# Recognition of a DUF3764 protein by an antibody Fv

The target is a DUF3764 domain-containing protein, or possibly one domain of it, from an unclassified Synechococcus: MLTHIVTFDLAVPYSQWLEGFDAHAAKRTEFGITTVFRGKAADADDKVCVILQAEPGVLERFMEASAEAMKDAGHKPETTQVKVYTA

The starting binder is an antibody Fv with heavy and light variable domains: VH: QVQLLESGAVLARPGTSVKISCKASGFDITNFSMHWVKQRPGQGLEWIGGNDLIIGKPMYDPKFQGRVTITADTSTSTVFMELSSLRSEDTAVYYCARGFPHDFRYWGQGTLVTVSS VL: DIQMTQSPSSLSASVGDRVTITCKASQDIRDKLSWYQQKPEKAPKSLIYYATNLVDGVPSRFSGSGSGTDYTLTISSLQPEDFATYYCLQLNKNSATFGGGTKVEIK

The two are predicted to dock like this:
């Protein structure tokens, strides 16, 4: 089980992105991904942080499979940063 | 590249059924909702229904409830619409469209269904 | 059920004119409104999503505005290729509803 801190920028306001993110909650559960946190930067409406837990390789497969939906929801893919942690 | 390719034109008799298809390429349909839209000659766009394939939830306009079934085969990346008890006002072009989060970004080319005796 | 009232049903305008088309929802749709252009014998083309966001590749003369129940599509300087019928759409997790359409005629 790995903890992933994922940050990225948005092409849309946070509230619009959030509806797309929440609509995929069932898909994340199907992949075995647990959402620990989702939010925006305290001082910006277009910067996101999500904290996700999953087994090795799972988040990468989910992001590849979901790339078109993430873009349509407002994710700027070139801005994505992932830091990975284990307990 | 995203593409939606619909099945060919259909000539049908009143009281029968038609099943038309929409094959998707360039994306995973299980991350979207897929919808069907009717347009009678010279008329506007009318939503028939859709399937939220993220959660497997079909949706129908009440006008079509009971006559339409919208299904998907994820192994072939294909969505279907079956319309039964056909009548003359069902003569129309039927479009499929990809939805998420709140707009139809990509459309099929349309399938003409003609209902005549 | 959400009703969408689109107006006008048709209009005529000259090249260079500012054109506005409105959609009114029967209830608050929280900006979940999109705009489409359709030319004869073609599938609709998406212009605006989430009320105000321009789809990539759509000319900047198109813009969307509004909130709540009242939404507007604006063409700031009408071009010959903008002759078409325009539709609004509300889309939520349970339903979708098109407006009745607006036919824009050049001249």
């Amino acid at each position: 089980m790995l903890t992933h801190i994922v940050t990225f920028d948005l092409a849309v306001p946070y509230s619009q992105w959030l509806e797309g993110f929440d609509a995929h909650a069932a898909k994340r559960t199907e992949f075995g991904i647990t959402t620990v946190f989702r939010g925006k930067a305290a001082d910006a409406d277009d910067k996101v942080c999500v904290i996700l837990q999953a087994e090795p390789g799972v988040l990468e497969r989910f992001m590849e499979a979901s790339a078109e939906a993430m873009k349509d929801a407002g994710h700027k893919p070139e801005t994505t940063q992932v830091k990975v942690y284990t307990a | 590249q995203v593409q939606l390719l619909e099945s060919g034109a259909v000539l049908a008799r009143p009281g029968t059924s038609v099943k038309i298809s929409c094959k998707a390429s360039g994306f995973d349909i299980t991350n979207f909702s897929m919808h069907w839209v009717k347009q009678r000659p010279g008329q506007g766009l009318e939503w028939i229904g859709g399937n939220d394939l993220i959660i497997g939830k079909p949706m129908y306009d009440p006008k079509f409830q009971g006559r339409v079934t919208i299904t998907a085969d994820t192994s072939t990346s294909t969505v279907f619409m079956e319309l039964s008890s056909l009548r003359s006002e069902d003569t129309a072009v039927y479009y499929c469209a990809r939805g998420f989060p709140h707009d139809f970004r990509y459309w099929g080319q349309g399938t003409l269904v003609t209902v005549s005796s | 059920d959400i009703q969408m009232t689109q107006s006008p049903s048709s209009l005529s305008a000259s090249v260079g004119d500012r054109v506005t088309i409105t959609c009114k929802a029967s209830q608050d749709i929280r900006d979940k409104l999109s705009w489409y252009q359709q030319k004869p014998e073609k599938a609709p083309k998406s212009l605006i999503y989430y009320a105000t966001n321009l789809v990539d590749g759509v000319p900047s003369r198109f813009s969307g505005s509004g909130s709540g129940t009242d939404y507007t599509l604006t063409i700031s300087s009408l071009q010959p290729e903008d002759f078409a019928t325009y539709y609004c759409l509300q889309l939520n997790k349970n339903s979708a509803t098109f407006g009745g359409g607006t036919k824009v005629e050049i001249k």

The site is mostly helical. One side presents Q16, E19, G20, A23, H24 and K27, with loop residues A11 and V12 nearby. The other presents A65, S66, A69 and A73 alongside the acidic E68 and D72. Binder residues are labelled heavy or light and numbered sequentially along each chain, rather than by an antibody scheme. Unlabelled residues belong to the target.

All structures and binding effects here are computed, not measured, and may be mistaken. Each trial modifies the working design, the best one so far.

## 1. Heavy R98Y

Heavy R98Y versus the working design: far weaker predicted binding. The arginine, in CDR-H3, forms salt bridges with E68 and D72. Tyrosine has no positive charge to offer these carboxylates, a likely cause of the loss, although the variant's placement is too uncertain to assign new contacts. The arginine stays.

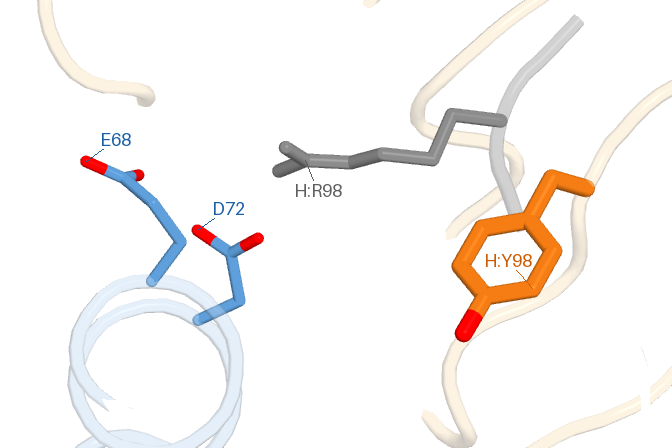
Heavy R98Y beside E68 and D72, with the old side chain gray, the new one orange and target residues blue. Throughout, dashed lines are the polar contacts of just the one model drawn; some don't hold up in repeat predictions, and the text doesn't count them.

## 2. Heavy F32Y and light N53H

In silico, the affinity of the heavy F32Y, light N53H variant declines. In CDR-H1, the phenylalanine rests against E68 and A69. Tyrosine keeps the A69 packing and hydrogen-bonds to that residue's backbone and to D72. In CDR-L2, histidine gives up the asparagine's hydrogen bond to Q16 and only grazes A11.

The heavy H102 hydrogen bond to E19 and the heavy R105 salt bridge to D72 also disappear. These losses may outweigh the new bonds, but neither substitution can be blamed alone. Both are dropped.

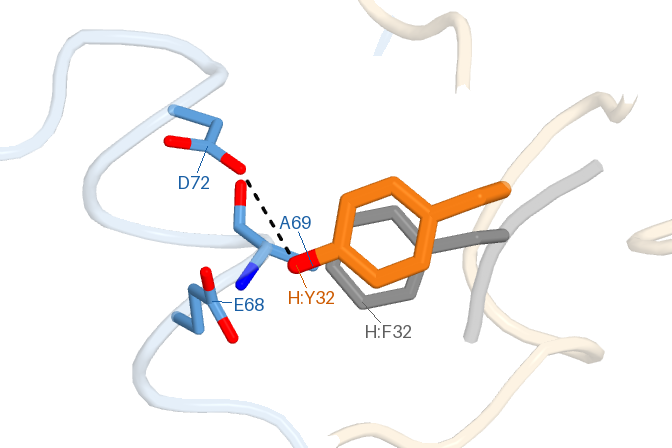
Heavy F32Y with target residues E68, A69 and D72.

## 3. Heavy I54T

Heavy I54T places the binder below the working design in predicted affinity. This CDR-H2 isoleucine packs against H24, whereas the smaller, polar threonine only skims A23, H24 and A26. Heavy F100 also loses contact with A73. H24 seems to favor a substantial nonpolar neighbor, and isoleucine is retained.

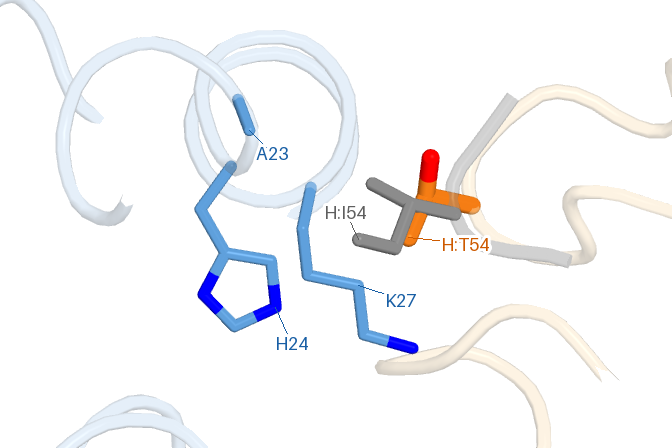
Heavy I54T with target residues A23, H24 and K27.

## 4. Heavy G26A

With heavy G26A, the binder is expected to grip the target about as tightly as before. The CDR-H1 glycine only brushes E68, and alanine makes no lasting contact, so the added methyl group apparently has nothing to engage. The working design is unchanged.

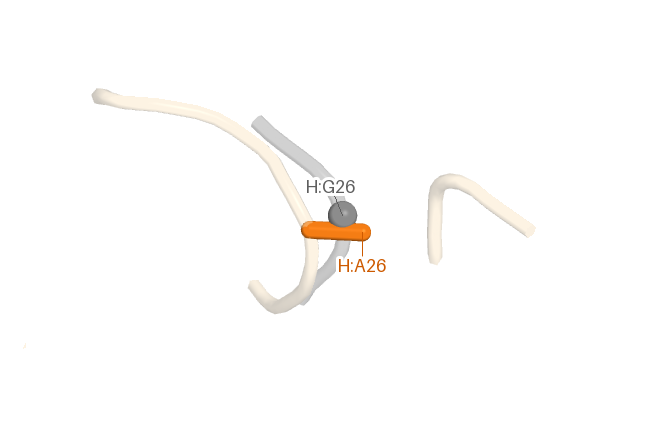
Heavy G26A, with no target residue near enough to be drawn.

## 5. Heavy F27H and light Y50P

When heavy F27H and light Y50P are introduced, predicted binding declines. The CDR-H1 phenylalanine packs against E68, which histidine scarcely reaches. In CDR-L2, proline still meets Q16, but lacks tyrosine's broad aromatic face. Heavy P101 shifts from D72 toward E19 and G20, and heavy H102 loses its hydrogen bond to E19. Either substitution could be responsible, and neither is kept.

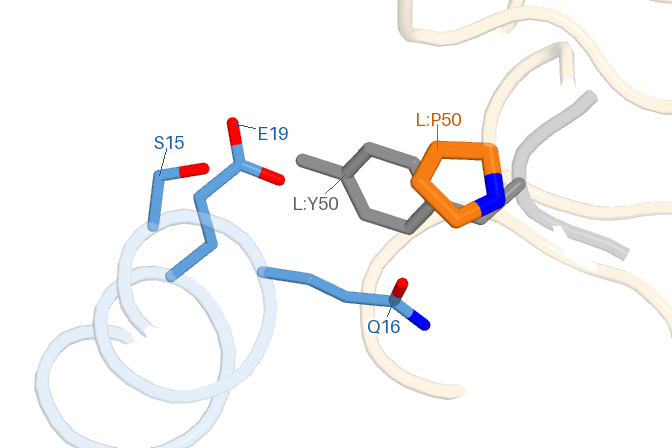
Light Y50P with target residues S15, Q16 and E19.

## 6. Light N53L

Put simply, light N53L makes the modelled binder stick less tightly. Leucine exchanges the hydrogen bond to Q16 for nonpolar contact with V12. Further away, heavy N31 gains packing on K27, while heavy F100 leaves A73 and heavy H102 loses its bond to E19. The new packing appears not to repay the lost polar pairing, so asparagine remains.

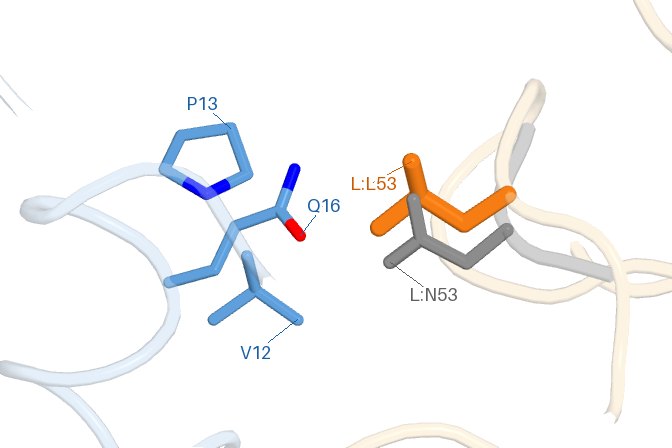
Light N53L with target residues V12, P13 and Q16.

## 7. Heavy I54V and light N53R

Heavy I54V with light N53R, against the working design: much weaker predicted binding. Valine shortens the side chain that meets H24, and arginine puts a long, charged group in place of the amide bonded to Q16. No reliable arrangement of the complex emerges, so new contacts cannot explain the result or apportion it. Both are discarded.

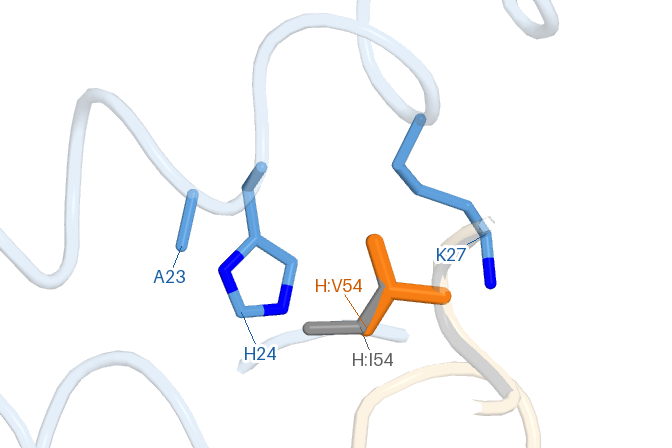
Heavy I54V, laid onto the earlier design's pose, with target residues A23, H24 and K27.

## 8. Light Y50T

The computed affinity of the light Y50T variant falls far below that of the working design. Tyrosine lies against Q16, and the short, branched threonine probably cannot supply a comparable surface. This remains an inference, because the variant cannot be placed on the target with confidence. It is set aside.

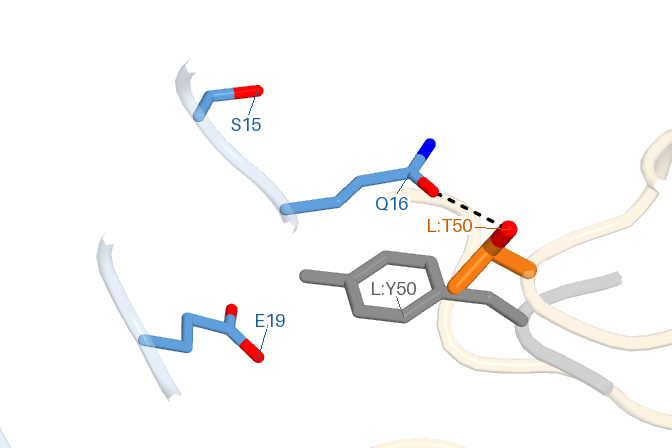
Light Y50T with target residues S15, Q16 and E19.

## 9. Heavy D103T and light Y50W

Heavy D103T and light Y50W together place the binder above the working design in predicted affinity. Tryptophan keeps the contact with Q16 and extends it to E19. Light N53 gains packing on V12, heavy F100 moves from A73 to A23, and heavy P101 leaves D72.

The larger ring is a plausible explanation, consistent with the poorer showing of proline and threonine here. Heavy position 103, in CDR-H3, makes no stable contact before or after, but removing its negative charge could still help against an acidic site. Their contributions cannot be separated, and both enter the working design.

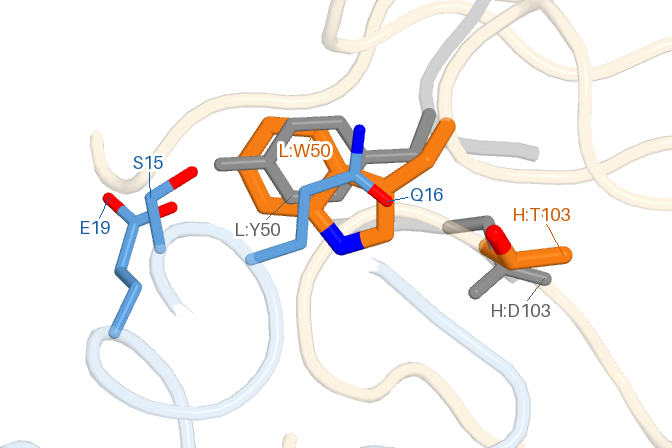
Light Y50W and heavy D103T, with target residues S15, Q16 and E19.

## 10. Heavy Y106R

Once heavy Y106R is made, the binder is predicted to grip the target more tightly. The tyrosine, at the end of CDR-H3, makes only glancing contact with E68. Arginine forms a salt bridge with it, and heavy R98 now packs against E68 too. Added charge complementarity probably accounts for the gain, and the substitution is carried forward.

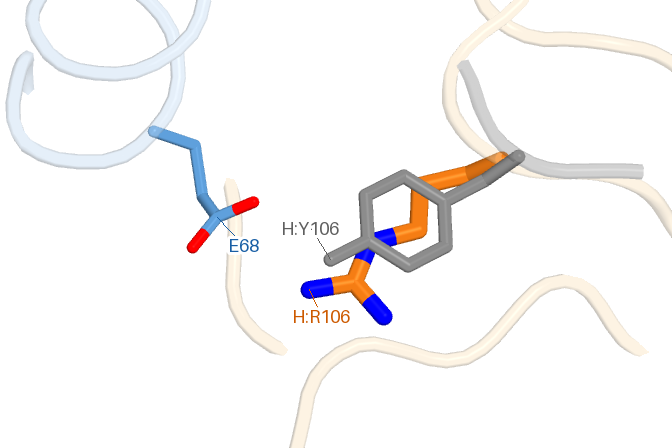
Heavy Y106R with target residue E68.

## 11. Heavy D28N

When heavy D28N is introduced, predicted binding holds steady. This CDR-H1 aspartate forms a salt bridge with K27, while the neutral asparagine merely grazes K27 and A65. The bridge seems to add little, as can happen when both charges are otherwise well solvated by water. The substitution is not adopted.

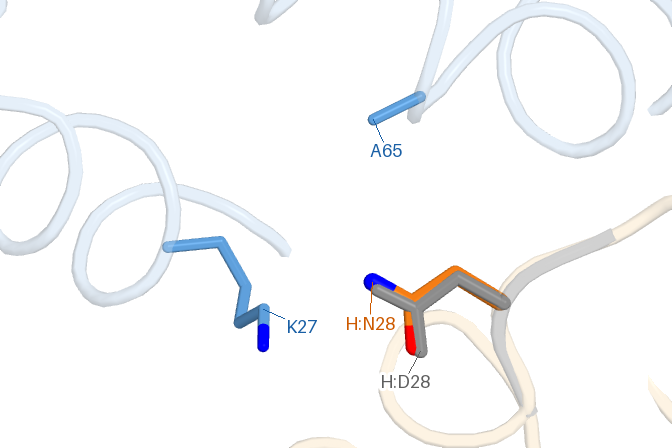
Heavy D28N with target residues K27 and A65.

## 12. Heavy G26R

Heavy G26R leaves the modelled binder sticking much as before. Although glycine lies just within reach of E68, arginine forms no persistent contact, just as alanine forms none. Positive charge alone appears insufficient without the geometry to meet a carboxylate. Glycine stays.

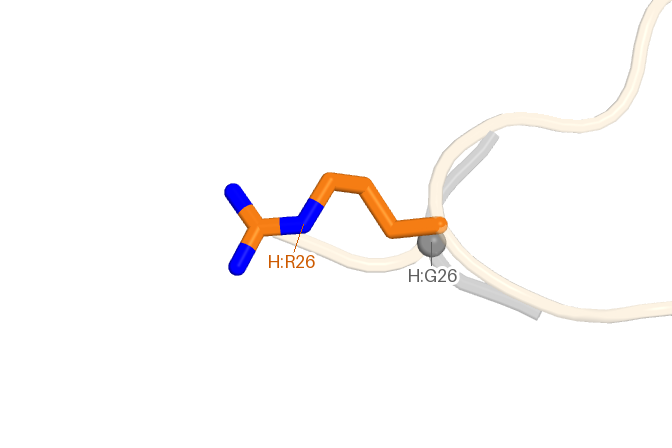
Heavy G26R, with no target residue near enough to be drawn.

## 13. Light Y49N

Light Y49N versus the working design: weaker predicted binding. This framework tyrosine packs against V12, and the shorter, polar asparagine has no regular target partner. Light W50 and heavy H102 also lose their packing on E19, though heavy P101 gains contact with A73. The ring may both cover V12 and help seat its neighbors, and it is retained.

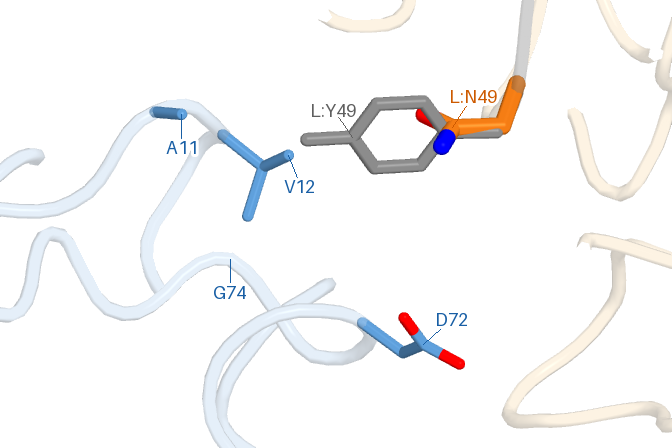
Light Y49N with target residues A11, V12, D72 and G74.

## 14. Heavy F32S

In silico, the heavy F32S variant's affinity drops sharply. Serine makes no lasting contact where phenylalanine covers E68 and A69. A new hydrogen bond from heavy N31 to S66, and renewed packing of heavy P101 on D72, evidently do not compensate. The bulk of the ring seems to matter, and phenylalanine stays.

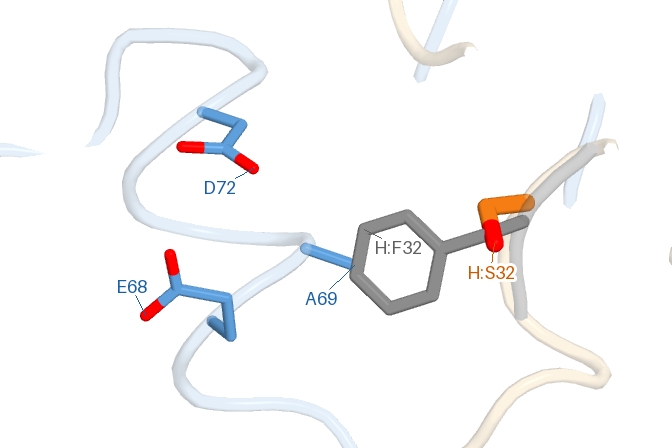
Heavy F32S with target residues E68, A69 and D72.

## 15. Heavy N31L

Heavy N31L ranks above the working design in predicted affinity. The CDR-H1 asparagine hydrogen-bonds to K27 and the backbone of A65, while its own backbone bonds to H24. Leucine keeps that backbone bond and replaces the others with packing against H24, K27, A65 and S66.

K27 also loses its salt bridge with heavy D28 and its hydrogen bond with heavy T30, and heavy H102 no longer packs on E19. Burying a nonpolar side chain between the helices appears to be worth more than these contacts. The substitution is kept.

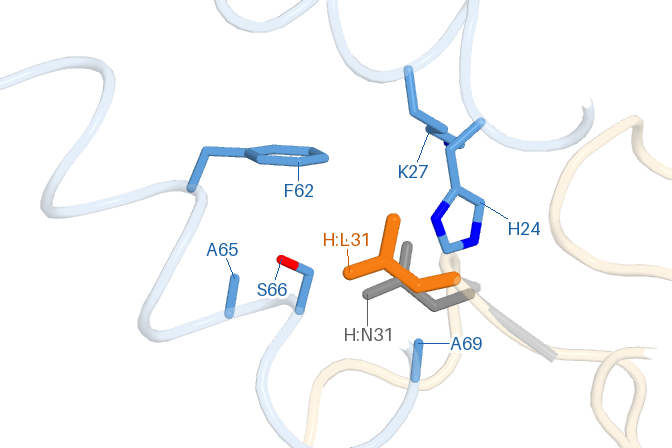
Heavy N31L with target residues H24, K27, F62, A65, S66 and A69.

## What the target asks of a binder

The best design combines heavy N31L, D103T and Y106R with light Y50W. It has a confidently modelled interface and is predicted to bind far more strongly than the starting Fv: VH: QVQLLESGAVLARPGTSVKISCKASGFDITLFSMHWVKQRPGQGLEWIGGNDLIIGKPMYDPKFQGRVTITADTSTSTVFMELSSLRSEDTAVYYCARGFPHTFRRWGQGTLVTVSS VL: DIQMTQSPSSLSASVGDRVTITCKASQDIRDKLSWYQQKPEKAPKSLIYWATNLVDGVPSRFSGSGSGTDYTLTISSLQPEDFATYYCLQLNKNSATFGGGTKVEIK

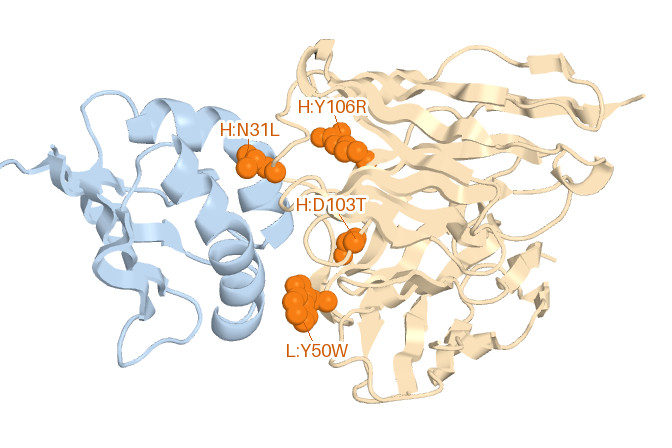
The final complex, with the target pale blue, the binder pale orange and side chains that differ from the start as orange spheres.

The predictions favor positive charge directed at E68 and D72, supplied by heavy R98, R105 and R106. Around H24 and A69 they favor bulky nonpolar side chains, namely heavy L31, F32 and I54. Heavy F27 and F100 add packing, though neither is tested alone.

On the light chain they favor an aromatic ring at Y49 against V12, a broad ring at W50 across Q16 and E19, and the amide of N53 bonded to Q16. E19 also pairs with light K32 and heavy H102, both untested.

Heavy G26 and the salt bridge from heavy D28 to K27 appear to offer little. The changes to avoid, on these predictions, are removing the charge of heavy R98, trading the amide of light N53 for a hydrophobic group, and putting small polar residues at heavy 32 or 54, or light 49 or 50.